Side-chain swaps in an antibody against PtsN

The target is the PTS IIA-like nitrogen regulatory protein PtsN from Gammaproteobacteria: MKLANLLSPDCTICAAPGNSKKNILEQISVLAANKISTSSAKELLNDLIDREKLSSTGIGKGIAIPHSKIDNTEQPVAVLITTDKAVDFDAIDNKPVDIFFALFVPEDSCQQHLETLASVAKYFSDKDNSKNVRRCTSADQLYRLVANG

The starting antibody Fv, with each chain numbered sequentially, is: VH: DVQLQESGPSLVKPSQTLSLTCSVTGDSITSDKWSWIRKFPGNRLEYMGYVSYSGRTDYNPSLKSRISITRDTSKNQYYLDLNSVTTEDTATYYCANYALDYWGQGTLVTVSA VL: DIVLTQSPATLSVTPGNSVSLSCRASQSVFFYLHWYQQKSHESPRLLIKAARNRMSGIPSRFSGSGSGTDFTLSINSVETEDFGMYFCQQFILSIFTFGGGTKLEIK

Predicted starting complex, target first:
Amino acid sequence: MKLANLLSPDCTICAAPGNSKKNILEQISVLAANKISTSSAKELLNDLIDREKLSSTGIGKGIAIPHSKIDNTEQPVAVLITTDKAVDFDAIDNKPVDIFFALFVPEDSCQQHLETLASVAKYFSDKDNSKNVRRCTSADQLYRLVANG
Amino acid sequence: DVQLQESGPSLVKPSQTLSLTCSVTGDSITSDKWSWIRKFPGNRLEYMGYVSYSGRTDYNPSLKSRISITRDTSKNQYYLDLNSVTTEDTATYYCANYALDYWGQGTLVTVSA
Amino acid sequence: DIVLTQSPATLSVTPGNSVSLSCRASQSVFFYLHWYQQKSHESPRLLIKAARNRMSGIPSRFSGSGSGTDFTLSINSVETEDFGMYFCQQFILSIFTFGGGTKLEIK
């Protein structure tokens, strides 16, 4: 599944306030809840927090890929947020995070989305891509850059 | 600190339902997801599934037709029911939290005629 | 399904020597791999979180490395208390699977 099929402008924020790890997860959950009818924003937040308990989804270089499962009647949903200040996220390299790509996938299709996670991590870990992402000044610009890359 | 303790029968006959209880202390059962794991005689571990804060469940596909994980929030307990057992279900059964960093002591269940 | 293959199945070592235990995943799991120790008559104990993060209270002679598909648990200067079973476990997308285990035993 291509990123353009997962991400929408409605689930893209550029330069969001970089307050805290919990606050960023809350922002992700609120956006995702607009696309996910079987779960409340609070339930989605709790699922993201639980995933962080296994290990931080901060993969290094200022990038995090929060993710969780959703009901099998749903379609996959992506949320993309960049922050105005990097946030302490317990990332593997101990550096703060300013690029968040969250993925919510139906339980029965998780295996199919392993490649999606790998592609997302590779895209944002590329120096040129992350530089261009960080230079975006609007949600629309950010959405078009990532959905078309 | 969270503490978990398994309880239930140590012997179950083939075709019956294996039923186990996990008692949780030190945390509310509604504040986490709670897992069942089993270890077969050959030392192979198998994740069986979990029950969530809201009572939602997620089961290992290999067990999906036979497994039920439920809870009783008033007793702070959660349960495993495994239907139609065979001798291949003989294992040590563990309860654990979702992160798998807190485990019960384990209980050996033998399935034998 | 993601299969974790641990090798060797059994590793005999004289205390004081160092060893490396291998876990290979059938698909990339990034660094989303845990290592557990299970001694006789005990529950599994989480040793290494997320490929390389040693848990509090775990001796520094234990270390983990790797990412993607190839992971290693290293034990420098094995002590008699280290003998037992070692399991790797992956959790990408919250799909939990365990490796077949390595038995560490005295030579």

All structures and binding effects described here come from computation rather than measurement.

How does K to Y at light position 49 affect the bound state? It is predicted to be greatly destabilised. Light K49 hydrogen-bonds to the backbone of target K53 and rests against target L54 and S55. The variant cannot be placed reliably on the target, so a poor fit for the ring is only an inference. The starting antibody remains the working design.

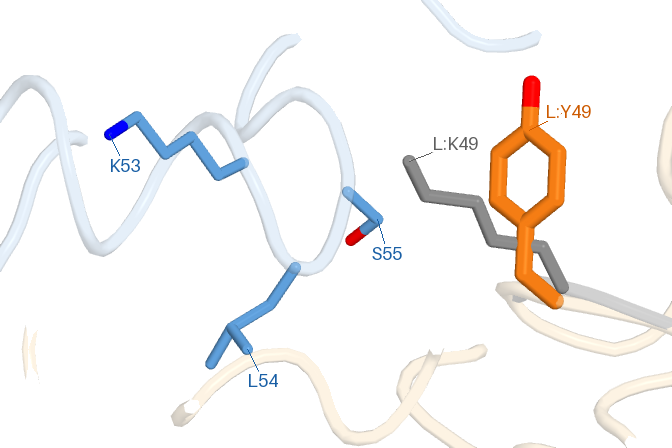
K to Y at light 49, overlaid on the earlier pose, with the old side chain gray, the new one orange and target K53, L54 and S55 blue. Each close-up shows one of several predicted models, with close polar atoms joined by dashes; a bond that most other predictions lack is treated as absent in the text.

Suppose I introduce F to E at light position 91. What happens to binding? Predicted binding decreases. Light F91 lies against target R51, L54 and S55. Glutamate keeps the L54 contact, forms a salt bridge with R51 and hydrogen-bonds to S55. These seemingly favorable contacts do not explain the loss, and the swap is dropped.

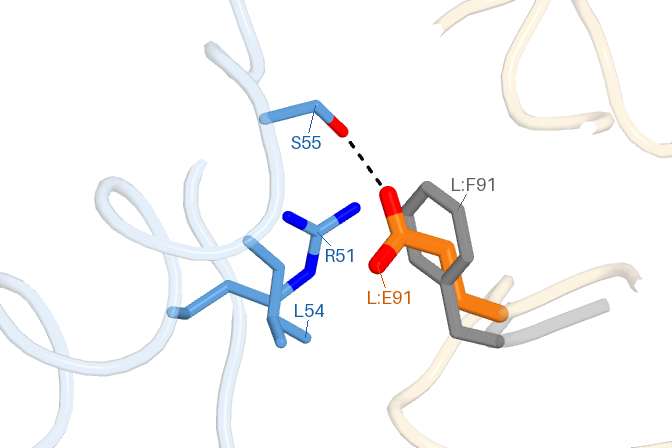
F to E at light 91, beside target R51, L54 and S55.

True or false: Y to S at heavy position 98 would cost some binding. True, and the predicted loss is large. Heavy Y98 covers target D50 and L54, a surface serine is probably too small to reach. No dependable pose emerges for the variant, and tyrosine stays.

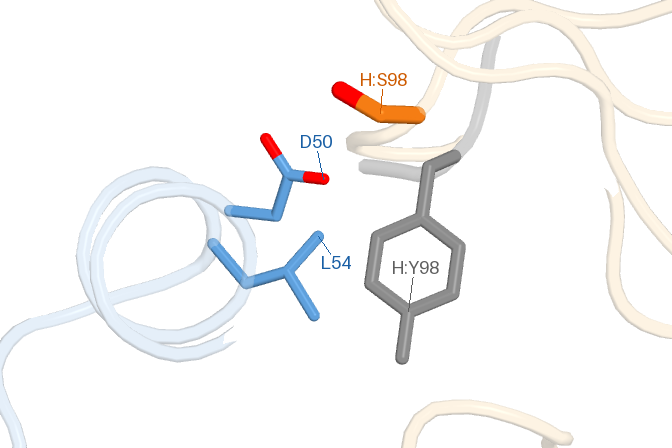
Y to S at heavy 98, beside target D50 and L54.

What does F to D at light position 91 do to the bound state? The modelled complex is stabilised. Aspartate gives up the ring's contact with target S55, still touches L54 and forms a salt bridge with R51. Nearby, light Y32 gains contacts with target S55 and S56. Glutamate also makes these gains, so the shorter acid may simply fit better. Light D91 joins the working design.

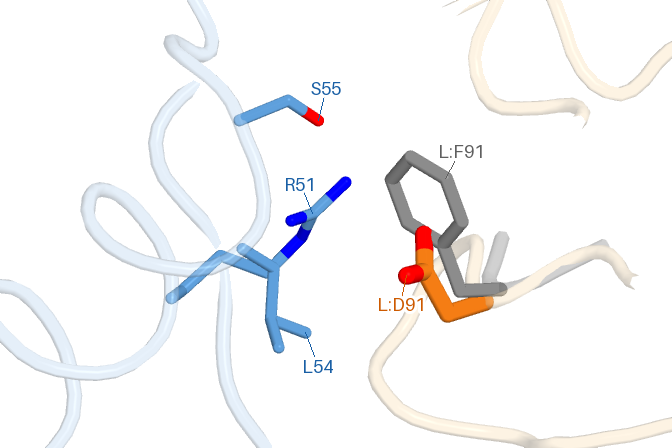
F to D at light 91, with target R51, L54 and S55.

If I swap Y to F at light position 32, what happens to binding? It is predicted to increase. Tyrosine sits against target S55, S56 and T57, hydrogen-bonding to the S56 backbone. Phenylalanine instead meets target T57, I65 and H67, suggesting that without its hydroxyl the ring settles into a less polar spot. Light F32 is carried forward.

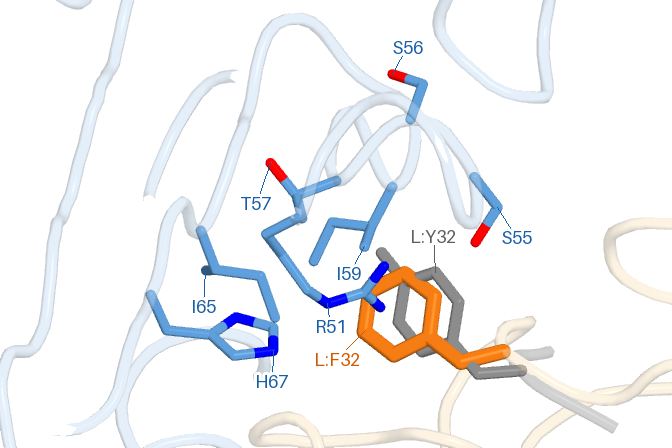
Y to F at light 32, among target S55, S56, T57, I65 and H67.

True or false: Y to D at heavy position 98, together with A to P at light position 50, would weaken binding. True; computed binding falls sharply. Heavy D98 only grazes target L54, losing the ring's packing and perhaps repelling target D50. Light position 50 makes little contact as either alanine or proline. The heavy swap looks the likelier cause, but neither is tested alone, and both are dropped.

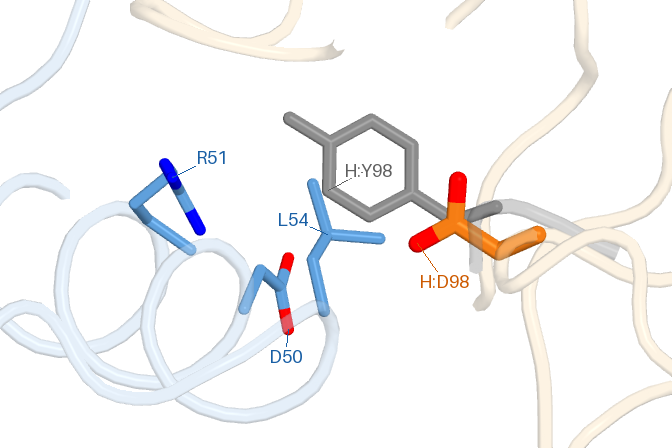
Y to D at heavy 98, near target D50, R51 and L54.

How would you characterise the impact of D to E at light position 91? The bound state is predicted to be destabilised. Both acids pair with target R51 and touch L54, and glutamate adds a hydrogen bond to target S55. Its extra length may be awkward here, though the contacts show no penalty. Aspartate stays.

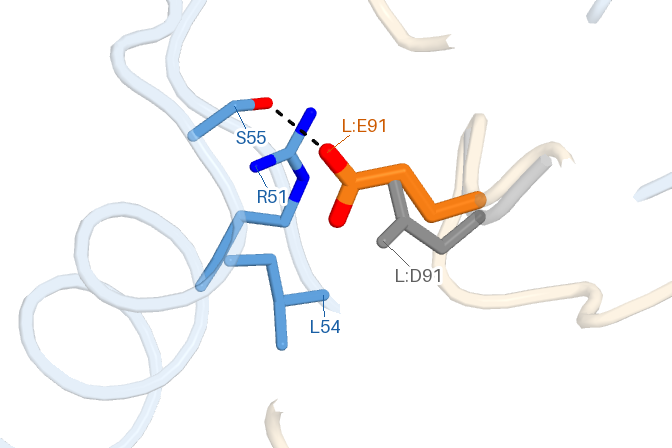
D to E at light 91, beside target R51, L54 and S55.

Say I introduce K to E at heavy position 33. How does binding respond? It is expected to decrease. Lysine forms salt bridges with target D47 and D50. Glutamate loses them and puts a negative charge close to D50, which plausibly explains the decline. The working design keeps lysine.

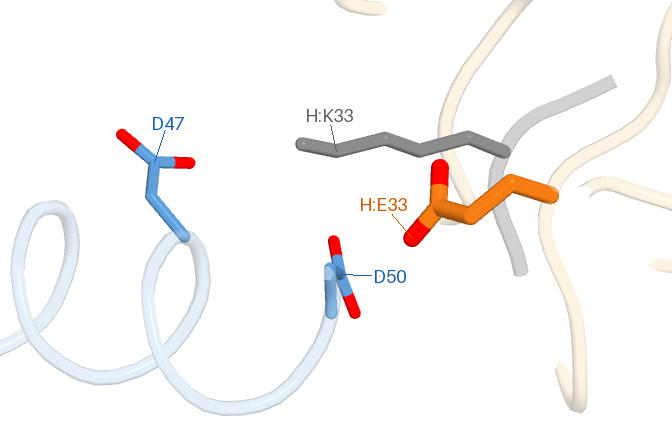
K to E at heavy 33, facing target D47 and D50.

True or false: Y to F at heavy position 53 plus L to K at light position 93 would cost binding. True, by a wide predicted margin. Heavy Y53 touches target N46 and hydrogen-bonds to D50, while light L93 nestles among target H67, C110, L114 and L117. Removing the hydroxyl or burying a charge could each hurt, but the variant has no trustworthy pose and the effects cannot be separated. Neither swap is kept.

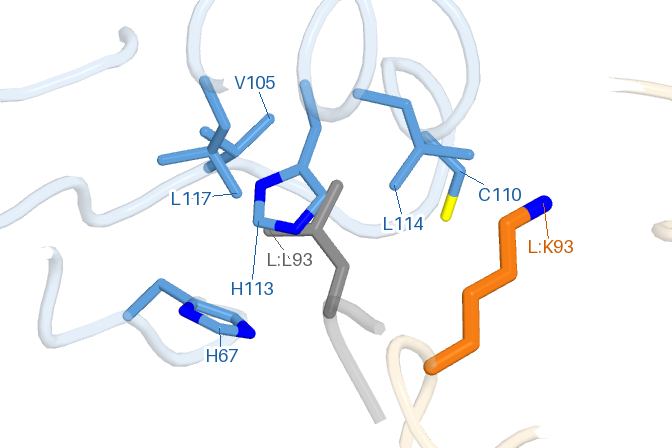
L to K at light 93, among target H67, C110, L114 and L117.

How does Y to F at heavy position 98 affect the bound state? Its computed stability is about the same. Either ring lies against target D50 and L54. Set beside the serine result, this suggests that the ring matters and the hydroxyl is dispensable. The working design retains tyrosine.

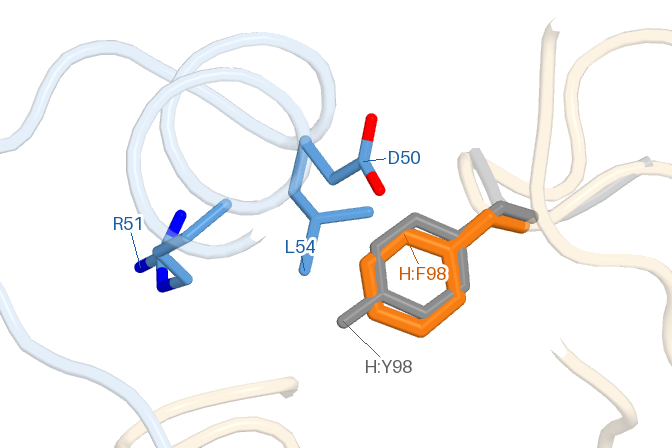
Y to F at heavy 98, with target D50, R51 and L54.

What happens to binding if I swap I to A at light position 92? Predicted binding roughly stays put. Isoleucine touches target L114 and L117, whereas alanine reaches only L114. Light Q27 and F30 gain contact with target L114, which may compensate. The swap is not carried forward.

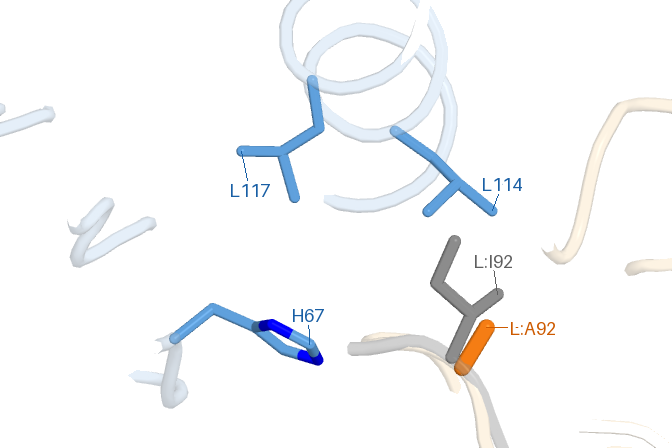
I to A at light 92, near target H67, L114 and L117.

True or false: K to Y at heavy position 33 with D to F at light position 91 would reduce binding. True; the predicted drop is large. The swaps remove the charges that pair heavy K33 with target D47 and D50, and light D91 with target R51. With no reliable pose and both changed at once, each one's share is unknown. Both are discarded.

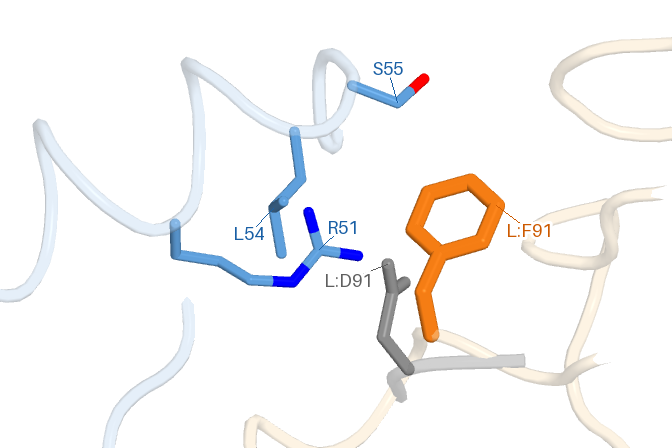
D to F at light 91, beside target R51, L54 and S55.

What is the impact of K to V at light position 49 on the bound state? The modelled complex is destabilised. Valine cannot supply lysine's hydrogen bond to the target K53 backbone, and it only brushes target L54 and S55. Since tyrosine also fares poorly, the site seems to favor a long, flexible hydrogen-bond donor. Lysine stays.

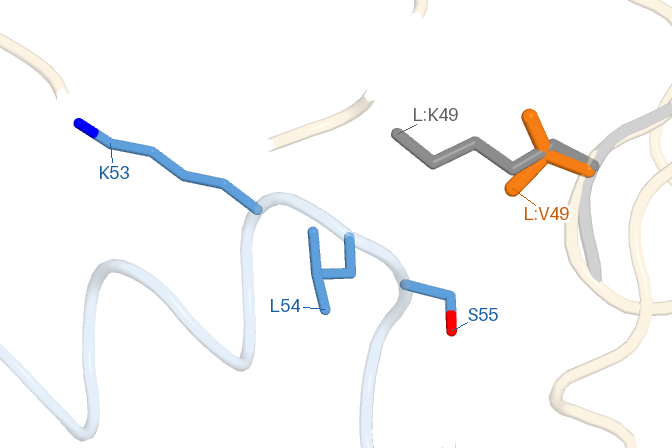
K to V at light 49, with target K53, L54 and S55.

Suppose I make the swap I to F at light position 92. Does binding change? It is predicted to hold about level. The ring keeps target L114 and L117 and adds H67, but light F30 and L93 lose touch with target L117, so gains and losses may cancel. Isoleucine remains.

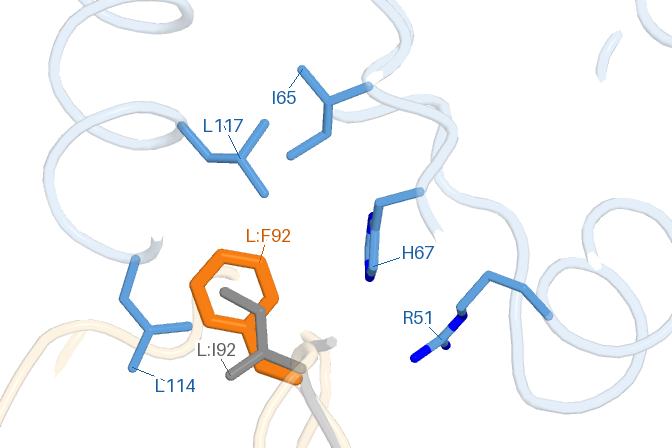
I to F at light 92, near target H67, L114 and L117.

True or false: K to R at heavy position 33 plus S to E at light position 94 would cost binding. False; the antibody gains predicted binding. Arginine preserves the salt bridges to target D47 and D50. Light E94 keeps serine's backbone hydrogen bond to target K69, adds a bond to that residue's backbone and lies against target R51 and K69. Elsewhere, heavy S31 and D32 engage target K53, while light D91 loses its salt bridge to target R51. Neither swap can be credited alone, and both enter the working design.

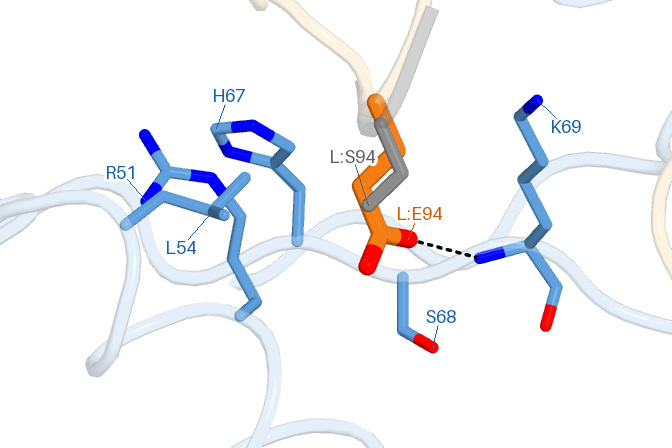
S to E at light 94, among target R51, H67, S68 and K69.

How would you characterise the effect of I to V at light position 92? The bound state's predicted stability is essentially unaltered. Valine, like alanine, keeps target L114 and lets go of L117, again suggesting that size matters little here. The working design keeps isoleucine.

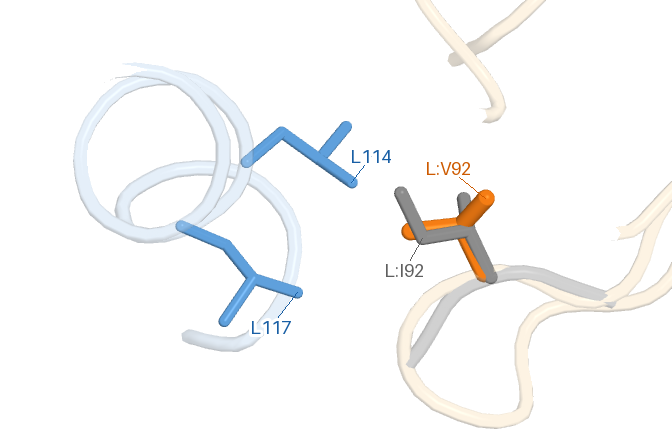
I to V at light 92, beside target L114 and L117.

Which design comes out best overall? It carries heavy R33 with light F32, D91 and E94, and is predicted to bind far better than the start: VH: DVQLQESGPSLVKPSQTLSLTCSVTGDSITSDRWSWIRKFPGNRLEYMGYVSYSGRTDYNPSLKSRISITRDTSKNQYYLDLNSVTTEDTATYYCANYALDYWGQGTLVTVSA VL: DIVLTQSPATLSVTPGNSVSLSCRASQSVFFFLHWYQQKSHESPRLLIKAARNRMSGIPSRFSGSGSGTDFTLSINSVETEDFGMYFCQQDILEIFTFGGGTKLEIK

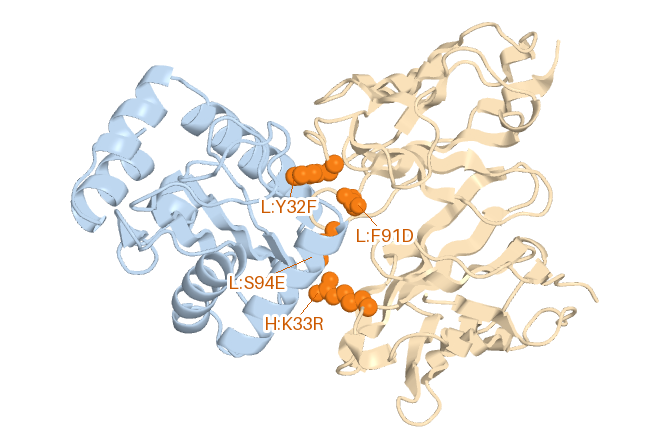
The whole final complex, with the target pale blue, the antibody pale orange and side chains that differ from the start as orange spheres.

What does PtsN want from a binder? The predictions favor a positive side chain at heavy 33, facing target D47 and D50, and an aromatic ring at heavy 98, over target D50 and L54. On the light chain they favor lysine at 49, reaching the target K53 backbone, and phenylalanine at 32, against target T57, I65 and H67. At light 91 they prefer aspartate, although its salt bridge to target R51 is absent from the final model.

Light E94, beside target R51 and K69, is supported only in combination with heavy R33. Light L93 fills a largely hydrophobic patch, though the case for keeping it also rests on a paired swap. Light 92 tolerates nonpolar side chains from alanine to phenylalanine.

The predictions argue against an acid at heavy 33, a small polar residue at heavy 98, tyrosine or valine at light 49, and glutamate at light 91, where added polar contacts still come with weaker computed binding.